Researcher: The target is an Lrp/AsnC ligand binding domain-containing protein from Candidatus Bathyarchaeota archaeon.

Target sequence: MQISVYILVEVERGEPWQVASEISRIEGVKTAHAVTGQYDIIVYAELDSLETLKDVIKRIHAIEGVQHTQTAVCLP

Starting nanobody: EVQLVESGGGVVQPGGSLRLSCAASGFTFSDIKMYWYRQAAGIERELIASISNVGRAKYVDSVKGRFTISRDNSENTMYLQMNSLRAEDTGLYYCAALILSSLEDIITGLPKYWGQGTLVTVSS

The predicted pose of the binder on its target:
Amino acid sequence: MQISVYILVEVERGEPWQVASEISRIEGVKTAHAVTGQYDIIVYAELDSLETLKDVIKRIHAIEGVQHTQTAVCLP
Amino acid sequence: EVQLVESGGGVVQPGGSLRLSCAASGFTFSDIKMYWYRQAAGIERELIASISNVGRAKYVDSVKGRFTISRDNSENTMYLQMNSLRAEDTGLYYCAALILSSLEDIITGLPKYWGQGTLVTVSS
């Protein structure tokens, strides 16, 4: 079953573009854009399972500068 | 059952050092981002350091250069080496884990699992 998600990413400091570029290379991530507003990056991903979603979030948190993520799962 | 147990707190003089430990069980420690928070009396818990599953550390400015977070995945233990302690470092120190075990954890992105805390007192 495919899960579509938006992941809102907060970075601590520096320019979010490098972090967004790193996120965009994660399998399942379709877009990752540096944005204005409360969060620094909006990520859209299409994933096969909750386990894959966990892996993506773990990989995002491994990137230098990532402080917090919040995930919205798309409703059908 | 997830358990996090802090130890190593105590009373020290300004300029002194302490090493805190966080023993973890009930999850795959090597996969999980870990955090140290502290709470002074009458103040909300504040994040002071984090360490990713691959060992990348981050610190708030007030402790940078004085504190070192580390992890030993073979012992399921995280550490906080605190040097050059100051009176404002007094507080209850907690370890926390972002385990991502439920949909709520994944959605909020907040560490849900916490230890009981270990008290650090820096005498003025």
């Amino acid at each position: 079953m495919q899960i579509s998600v938006y992941i809102l990413v907060e970075v601590e400091r520096g320019e979010p573009w490098q972090v967004a570029s790193e996120i965009s290379r994660i399998e399942g991530v379709k877009t990752a854009h540096a944005v204005t507003g409360q969060y620094d990056i909006i990520v859209y991903a299409e994933l096969d399972s909750l386990e894959t979603l966990k892996d993506v979030i773990k990989r995002i948190h491994a990137i230098e500068g990532v402080q917090h993520t919040q995930t919205a799962v798309c409703l059908p | 059952e997830v358990q996090l147990v802090e130890s190593g707190g105590g009373v020290v003089q300004p300029g002194g050092s302490l090493r805190l430990s966080c023993a973890a069980s009930g999850f795959t420690f090597s996969d999980i981002k870990m955090y140290w928070y502290r709470q002074a009396a009458g103040i909300e818990r504040e994040l002071i350091a984090s360490i990713s599953n691959v060992g990348r550390a981050k610190y708030v400015d007030s402790v940078k250069g004085r504190f070192t977070i580390s992890r030993d995945n073979s012992e399921n233990t995280m550490y906080l080496q605190m040097n050059s302690l100051r009176a404002e470092d007094t507080g209850l120190y907690y370890c926390a884990a972002l385990i991502l075990s439920s949909l709520e954890d994944i959605i909020t992105g907040l560490p849900k699992y916490w230890g009981q805390g270990t008290l650090v007192t820096v005498s003025s």

Modeller: All structures and outcomes here are computed predictions, and none has been confirmed by experiment.

Researcher: Numbering each chain sequentially, the first swap is R56→W in the binder's CDR2. What does it do?

Modeller: The arginine hydrogen-bonds to the backbone of target A62. With tryptophan, the nanobody is predicted to bind more tightly, and it becomes the current lead. W56 lies against target E64, suggesting that a broad ring suits this loop. Elsewhere, binder K58 gains contact with target Q67, while binder D31 loses its salt bridge to target K58.

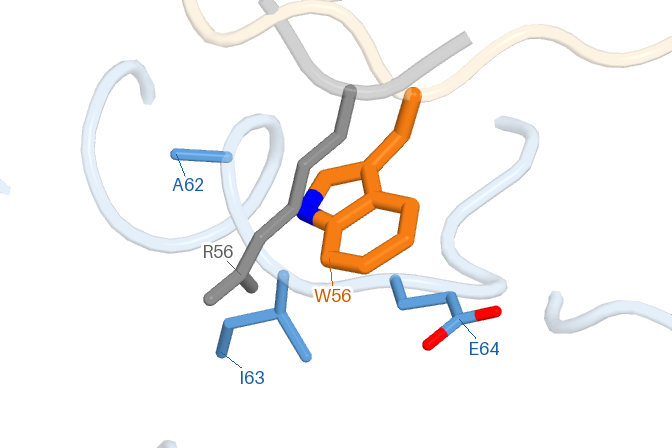
R56→W beside target A62, I63 and E64, with the old side chain gray, the new one orange and target residues blue. Only one of the repeated predictions is pictured each time, with dashes for its possible hydrogen bonds; only those that persist from model to model count as bonds in the text.

Researcher: What about N53→L/T108→N?

Modeller: Binder N53, in CDR2, grazes target A62, and T108, in CDR3, makes a backbone hydrogen bond to target H68. The pair underperforms in silico and is dropped. The leucine packs against A62 and the asparagine keeps the backbone bond, so the contacts don't explain the decline.

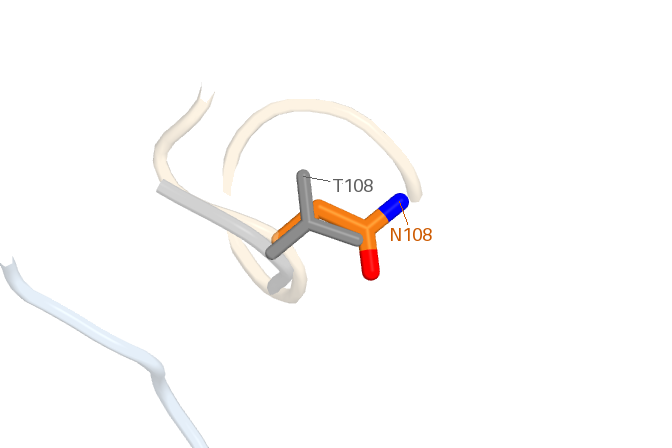
T108→N, with no target residue near enough to be drawn.

Researcher: And N53→H alone?

Modeller: This replaces the same light touch on target A62. Predicted binding is about unchanged, so the current lead stays. The histidine rests against target K58 and A62, but extra contact here seems to add little.

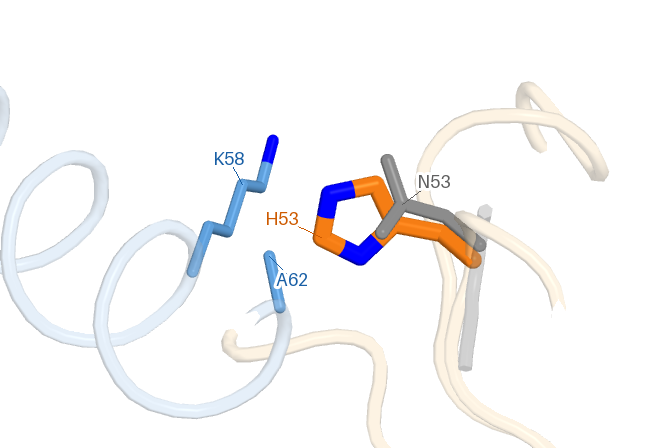
N53→H with target K58 and A62.

Researcher: How does K58→L/I99→E in the binder fare?

Modeller: The CDR2 lysine touches target E12 and Q67 and forms a salt bridge with E12, while I99 in CDR3 has no consistent target contact. The calculation favors this variant, and both swaps are carried forward. L58 gives up the salt bridge but fits against target E12, G65 and Q67. Binder K64 now sits near the like-charged target R13. Nonpolar packing may be worth more here than an ion pair that competes with water. E99 has no lasting contact either, but it could act indirectly, so neither swap gets sole credit.

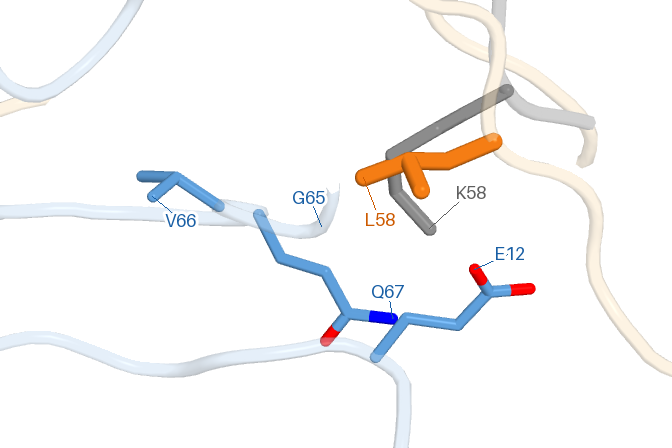
Binder K58→L with target E12, G65, V66 and Q67.

Researcher: What happens with L100→F/S102→G in CDR3?

Modeller: L100 only brushes target K54 and K58, and S102 has no stable partner on the target. Together the swaps are predicted to improve binding, and they join the current lead. F100 spreads across target I57, K58 and H61, and binder S50 gains a hydrogen bond to target Q67. The ring plausibly covers this helix better than leucine does. G102 makes no steady contact, though its flexibility might help the loop settle, and the two effects can't be separated.

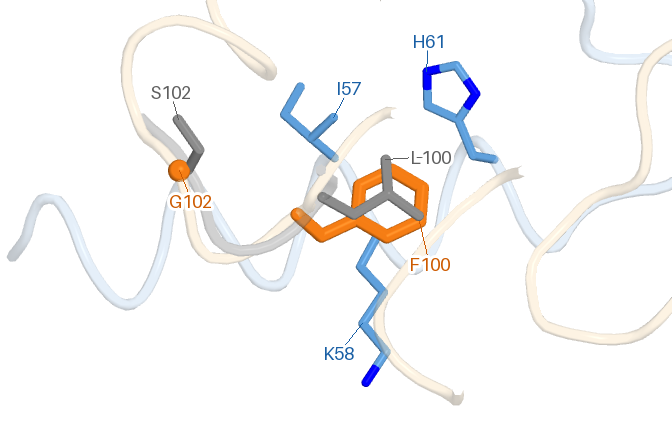
L100→F/S102→G with target I57, K58 and H61.

Researcher: What does L58→G/F100→G do?

Modeller: L58 sits against target E12, G65 and Q67, and F100 against target I57, K58 and H61. This variant is predicted to bind far more weakly. No reliable bound arrangement emerges, so there are no new contacts to describe. Glycine removes both side chains and loosens the backbone, which probably takes away packing the interface depends on.

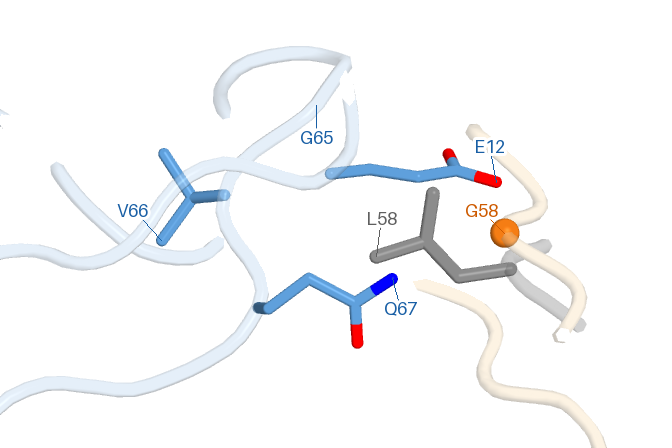
L58→G with target E12, G65, V66 and Q67.

Researcher: How about I106→Y, further along CDR3?

Modeller: I106 nestles against target L53, K54 and I57 and has a backbone hydrogen bond to target T71. Tyrosine is strongly disfavored by the calculation. It keeps those partners, and binder L98 gains contact with target H61. However, binder F100 loses target K58 and H61, and binder S101 loses its backbone bond to target K54. The larger ring may push the neighboring part of CDR3 out of position.

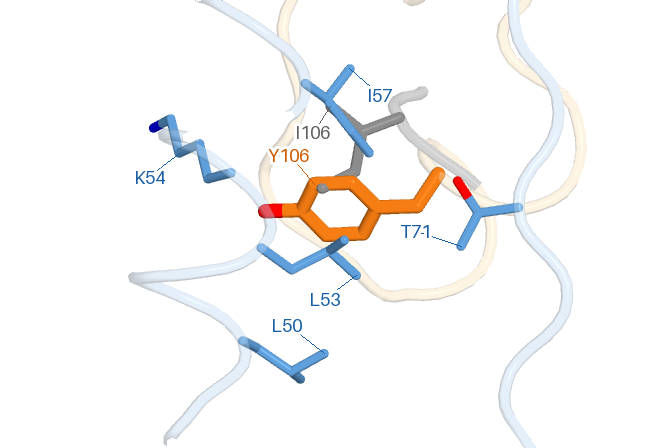
I106→Y with target L50, L53, K54, I57 and T71.

Researcher: And S101→D in the same loop?

Modeller: Binder S101 makes that backbone hydrogen bond to target K54. Aspartate is predicted to impair binding. It only skims K54, forming no salt bridge despite the opposite charge. Binder F100 picks up packing and a backbone bond with K54, and binder L98 reaches target H61. But binder D31, S50 and L103 lose their respective links to target K58, Q67 and L50, all present in the current lead. Replacing the small serine seems to reseat the loop at a net cost.

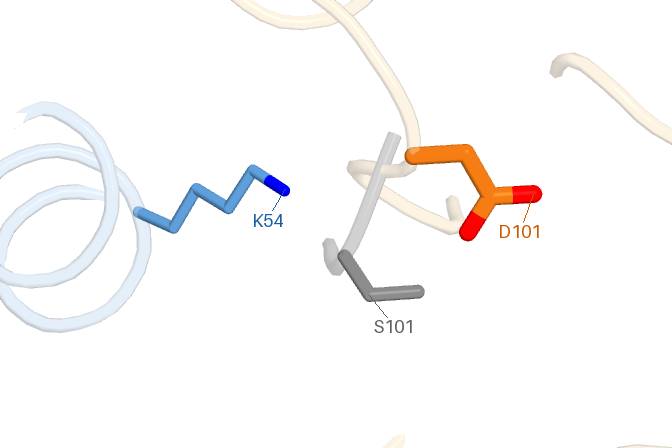
S101→D with target K54.

Researcher: What is the prediction for S50→D/I106→D?

Modeller: S50 in CDR2 hydrogen-bonds to target Q67, while I106 covers target L53, K54 and I57. The variant underperforms by a wide margin in silico, and the nanobody can't be placed on the target with confidence. A charge against leucine and isoleucine is probably costly, although this pair alone can't show which swap is responsible.

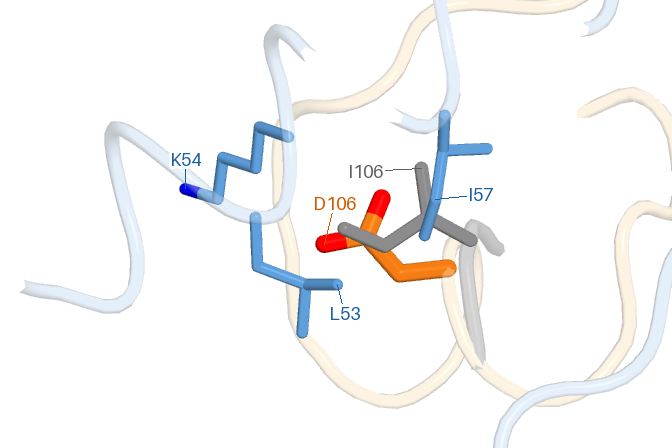
I106→D with target L53, K54 and I57.

Researcher: What comes of K33→L/Y59→G?

Modeller: K33 in CDR1 lies against target H61 and hydrogen-bonds to it and to the backbone of target V66 and Q67. Y59 in CDR2 just reaches target E12. Much weaker binding is predicted. L33 still touches H61, but its side chain cannot form hydrogen bonds. Binder S50 also loses its bond to Q67, though binder W56 gains packing on target A62. Losing the lysine's polar network is a likely cause, and the glycine may also unsettle the binder's fold.

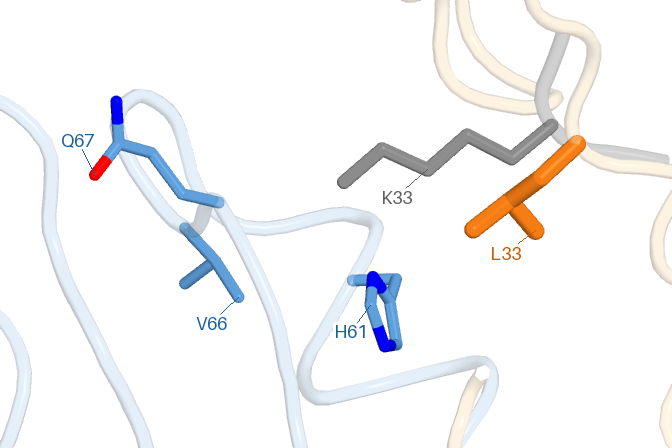
K33→L with target H61, V66 and Q67.

Researcher: And W56→R/L58→K, which restores the starting CDR2?

Modeller: In the current lead, W56 rests on target E64 and bonds to the backbone of target A62, while L58 meets target E12, G65 and Q67. The calculation heavily disfavors the reversal. The arginine keeps the tryptophan's contacts and even adds a salt bridge to E64, and the lysine touches target E12, G65 and V66. Yet the hydrogen bonds from binder K33 to target V66 and from binder S50 to target Q67 disappear. Flexible, charged side chains may hold this loop less well for the neighboring bonds.

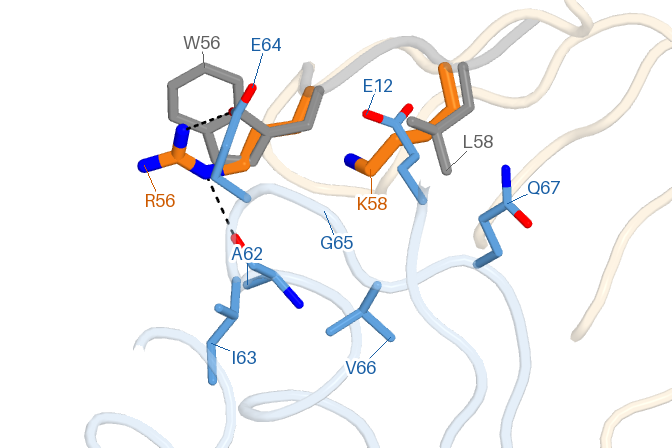
W56→R/L58→K with target E12 and the stretch from A62 to Q67.

Researcher: Where does L58→T/F100→W land?

Modeller: The leucine contacts target E12, G65 and Q67, and the phenylalanine contacts target I57, K58 and H61. These swaps are predicted to impair binding severely. Both new residues keep the same partners. Binder Y59 gains backbone hydrogen bonds to target E12 and Q67, while binder S50 loses its bond to Q67. The contacts hardly explain so large a drop, though threonine may be too small and polar, or tryptophan too bulky.

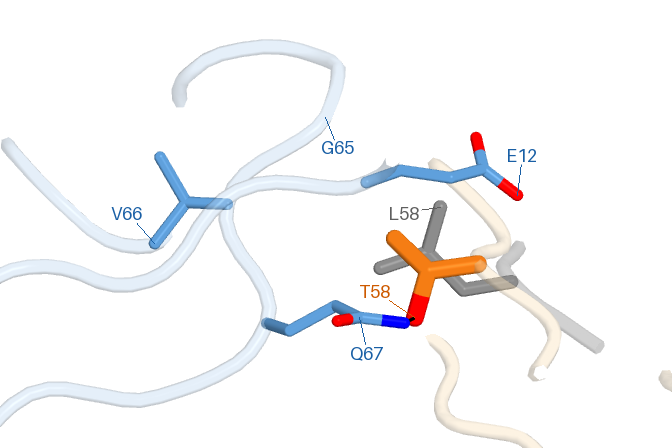
L58→T with target E12, G65, V66 and Q67.

Researcher: What about S101→W?

Modeller: The serine's contact is its backbone hydrogen bond to target K54. In silico, tryptophan greatly underperforms. That bond survives, binder L98 gains target H61, and binder I106 gains packing on target L50 and T71. Meanwhile, binder S50, F100 and L103 lose their respective contacts with target Q67, K58 and L50. As with aspartate, a larger residue appears to shift how CDR3 sits.

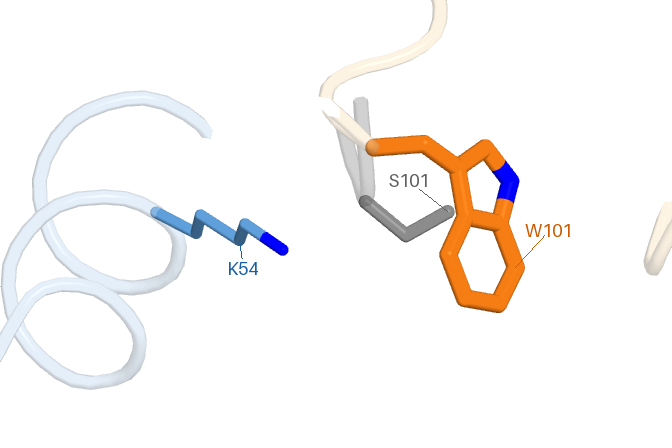
S101→W with target K54.

Researcher: How does I106→D behave by itself?

Modeller: The isoleucine lies on target L53, K54 and I57, with its backbone bonded to target T71. This variant is predicted to bind far more weakly, and it yields no trustworthy complex. So the swap is enough to do that without S50→D. Taken with the tyrosine result, it suggests that this patch needs a nonpolar side chain of moderate size.

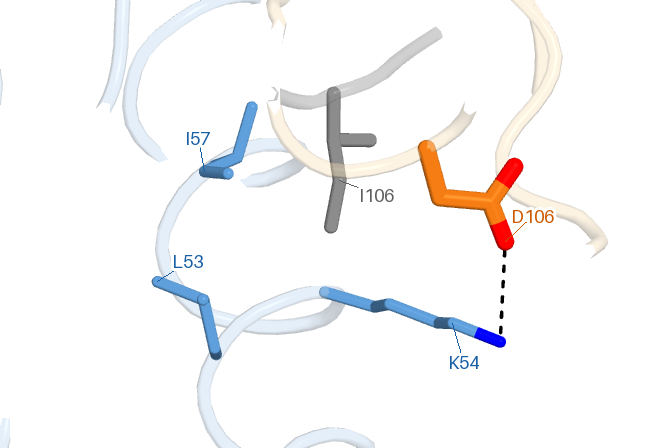
I106→D with target L53, K54 and I57.

Researcher: What does S52→T do in CDR2?

Modeller: Binder S52 makes only glancing contact with target H61. Threonine is sharply disfavored by the calculation. It presses on target A62, while binder V54 loses its packing there and binder W56 loses its bond to that residue's backbone. The bond from binder S50 to target Q67 goes too. Even one added methyl group may wedge CDR2 away from the target.

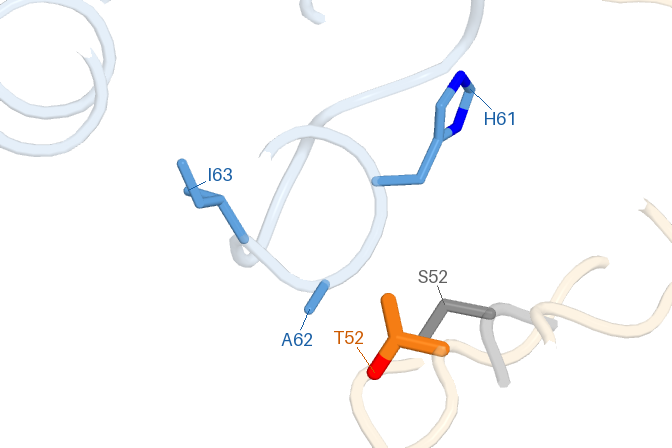
S52→T with target H61, A62 and I63.

Researcher: And S52→K?

Modeller: It replaces the same serine at the edge of target H61. Lysine is predicted to impair binding greatly, leaving no dependable picture of the complex. As with threonine, the likely trouble is lack of room, here perhaps worsened by the charge.

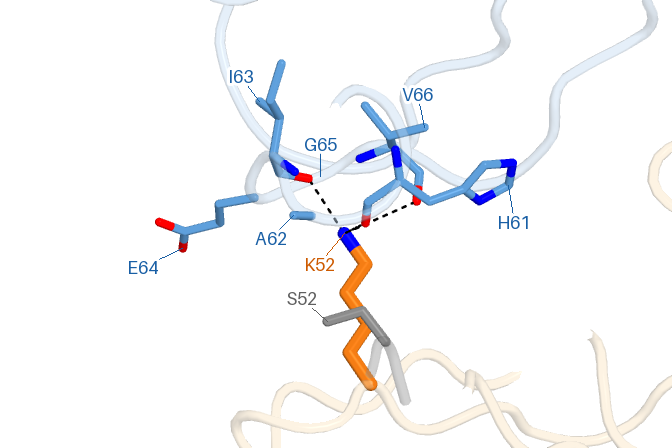
S52→K with target H61 through V66.

Researcher: Which design comes out best overall?

Modeller: The one carrying R56→W/K58→L/I99→E/L100→F/S102→G. It is predicted to bind far more tightly than the starting nanobody, and its interface is modelled with confidence.

Final sequence: EVQLVESGGGVVQPGGSLRLSCAASGFTFSDIKMYWYRQAAGIERELIASISNVGWALYVDSVKGRFTISRDNSENTMYLQMNSLRAEDTGLYYCAALEFSGLEDIITGLPKYWGQGTLVTVSS

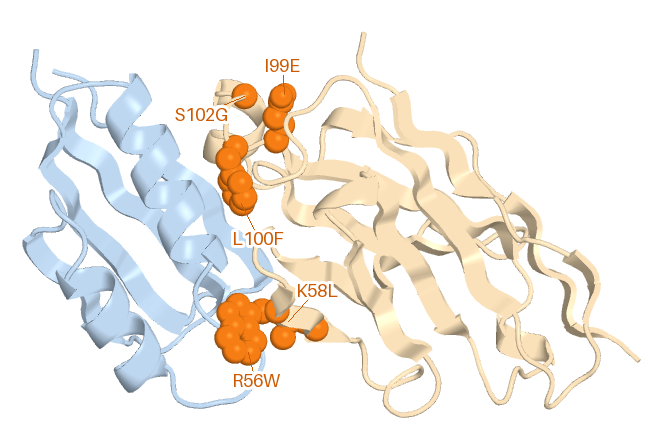
The whole final complex, with the target pale blue, the binder pale orange and side chains that differ from the start as orange spheres.

Researcher: So what does this target want from a binder?

Modeller: The predictions favor well-sized nonpolar side chains along the target helix. Binder I106 covers target L53, K54 and I57, binder F100 covers target I57, K58 and H61, and binder L103 meets target L50. The backbones of binder I106 and I107 bond to the target strand at T71.

Around the target loop that follows the helix, they favor tryptophan at binder position 56 and leucine at 58. They also favor keeping the hydrogen bonds from binder K33 to target H61, V66 and Q67, and from binder S50 to Q67. The evidence for binder positions 33, 50, 58 and 100 comes only from paired swaps, and the contributions of binder E99 and G102 remain unresolved.

The calculations argue against enlarging the binder's serines at 52 and 101, putting aspartate or tyrosine at 106, or stripping the side chains from 58 and 100 together. An added salt bridge or contact does not by itself make predicted binding tighter, especially when neighboring contacts are lost.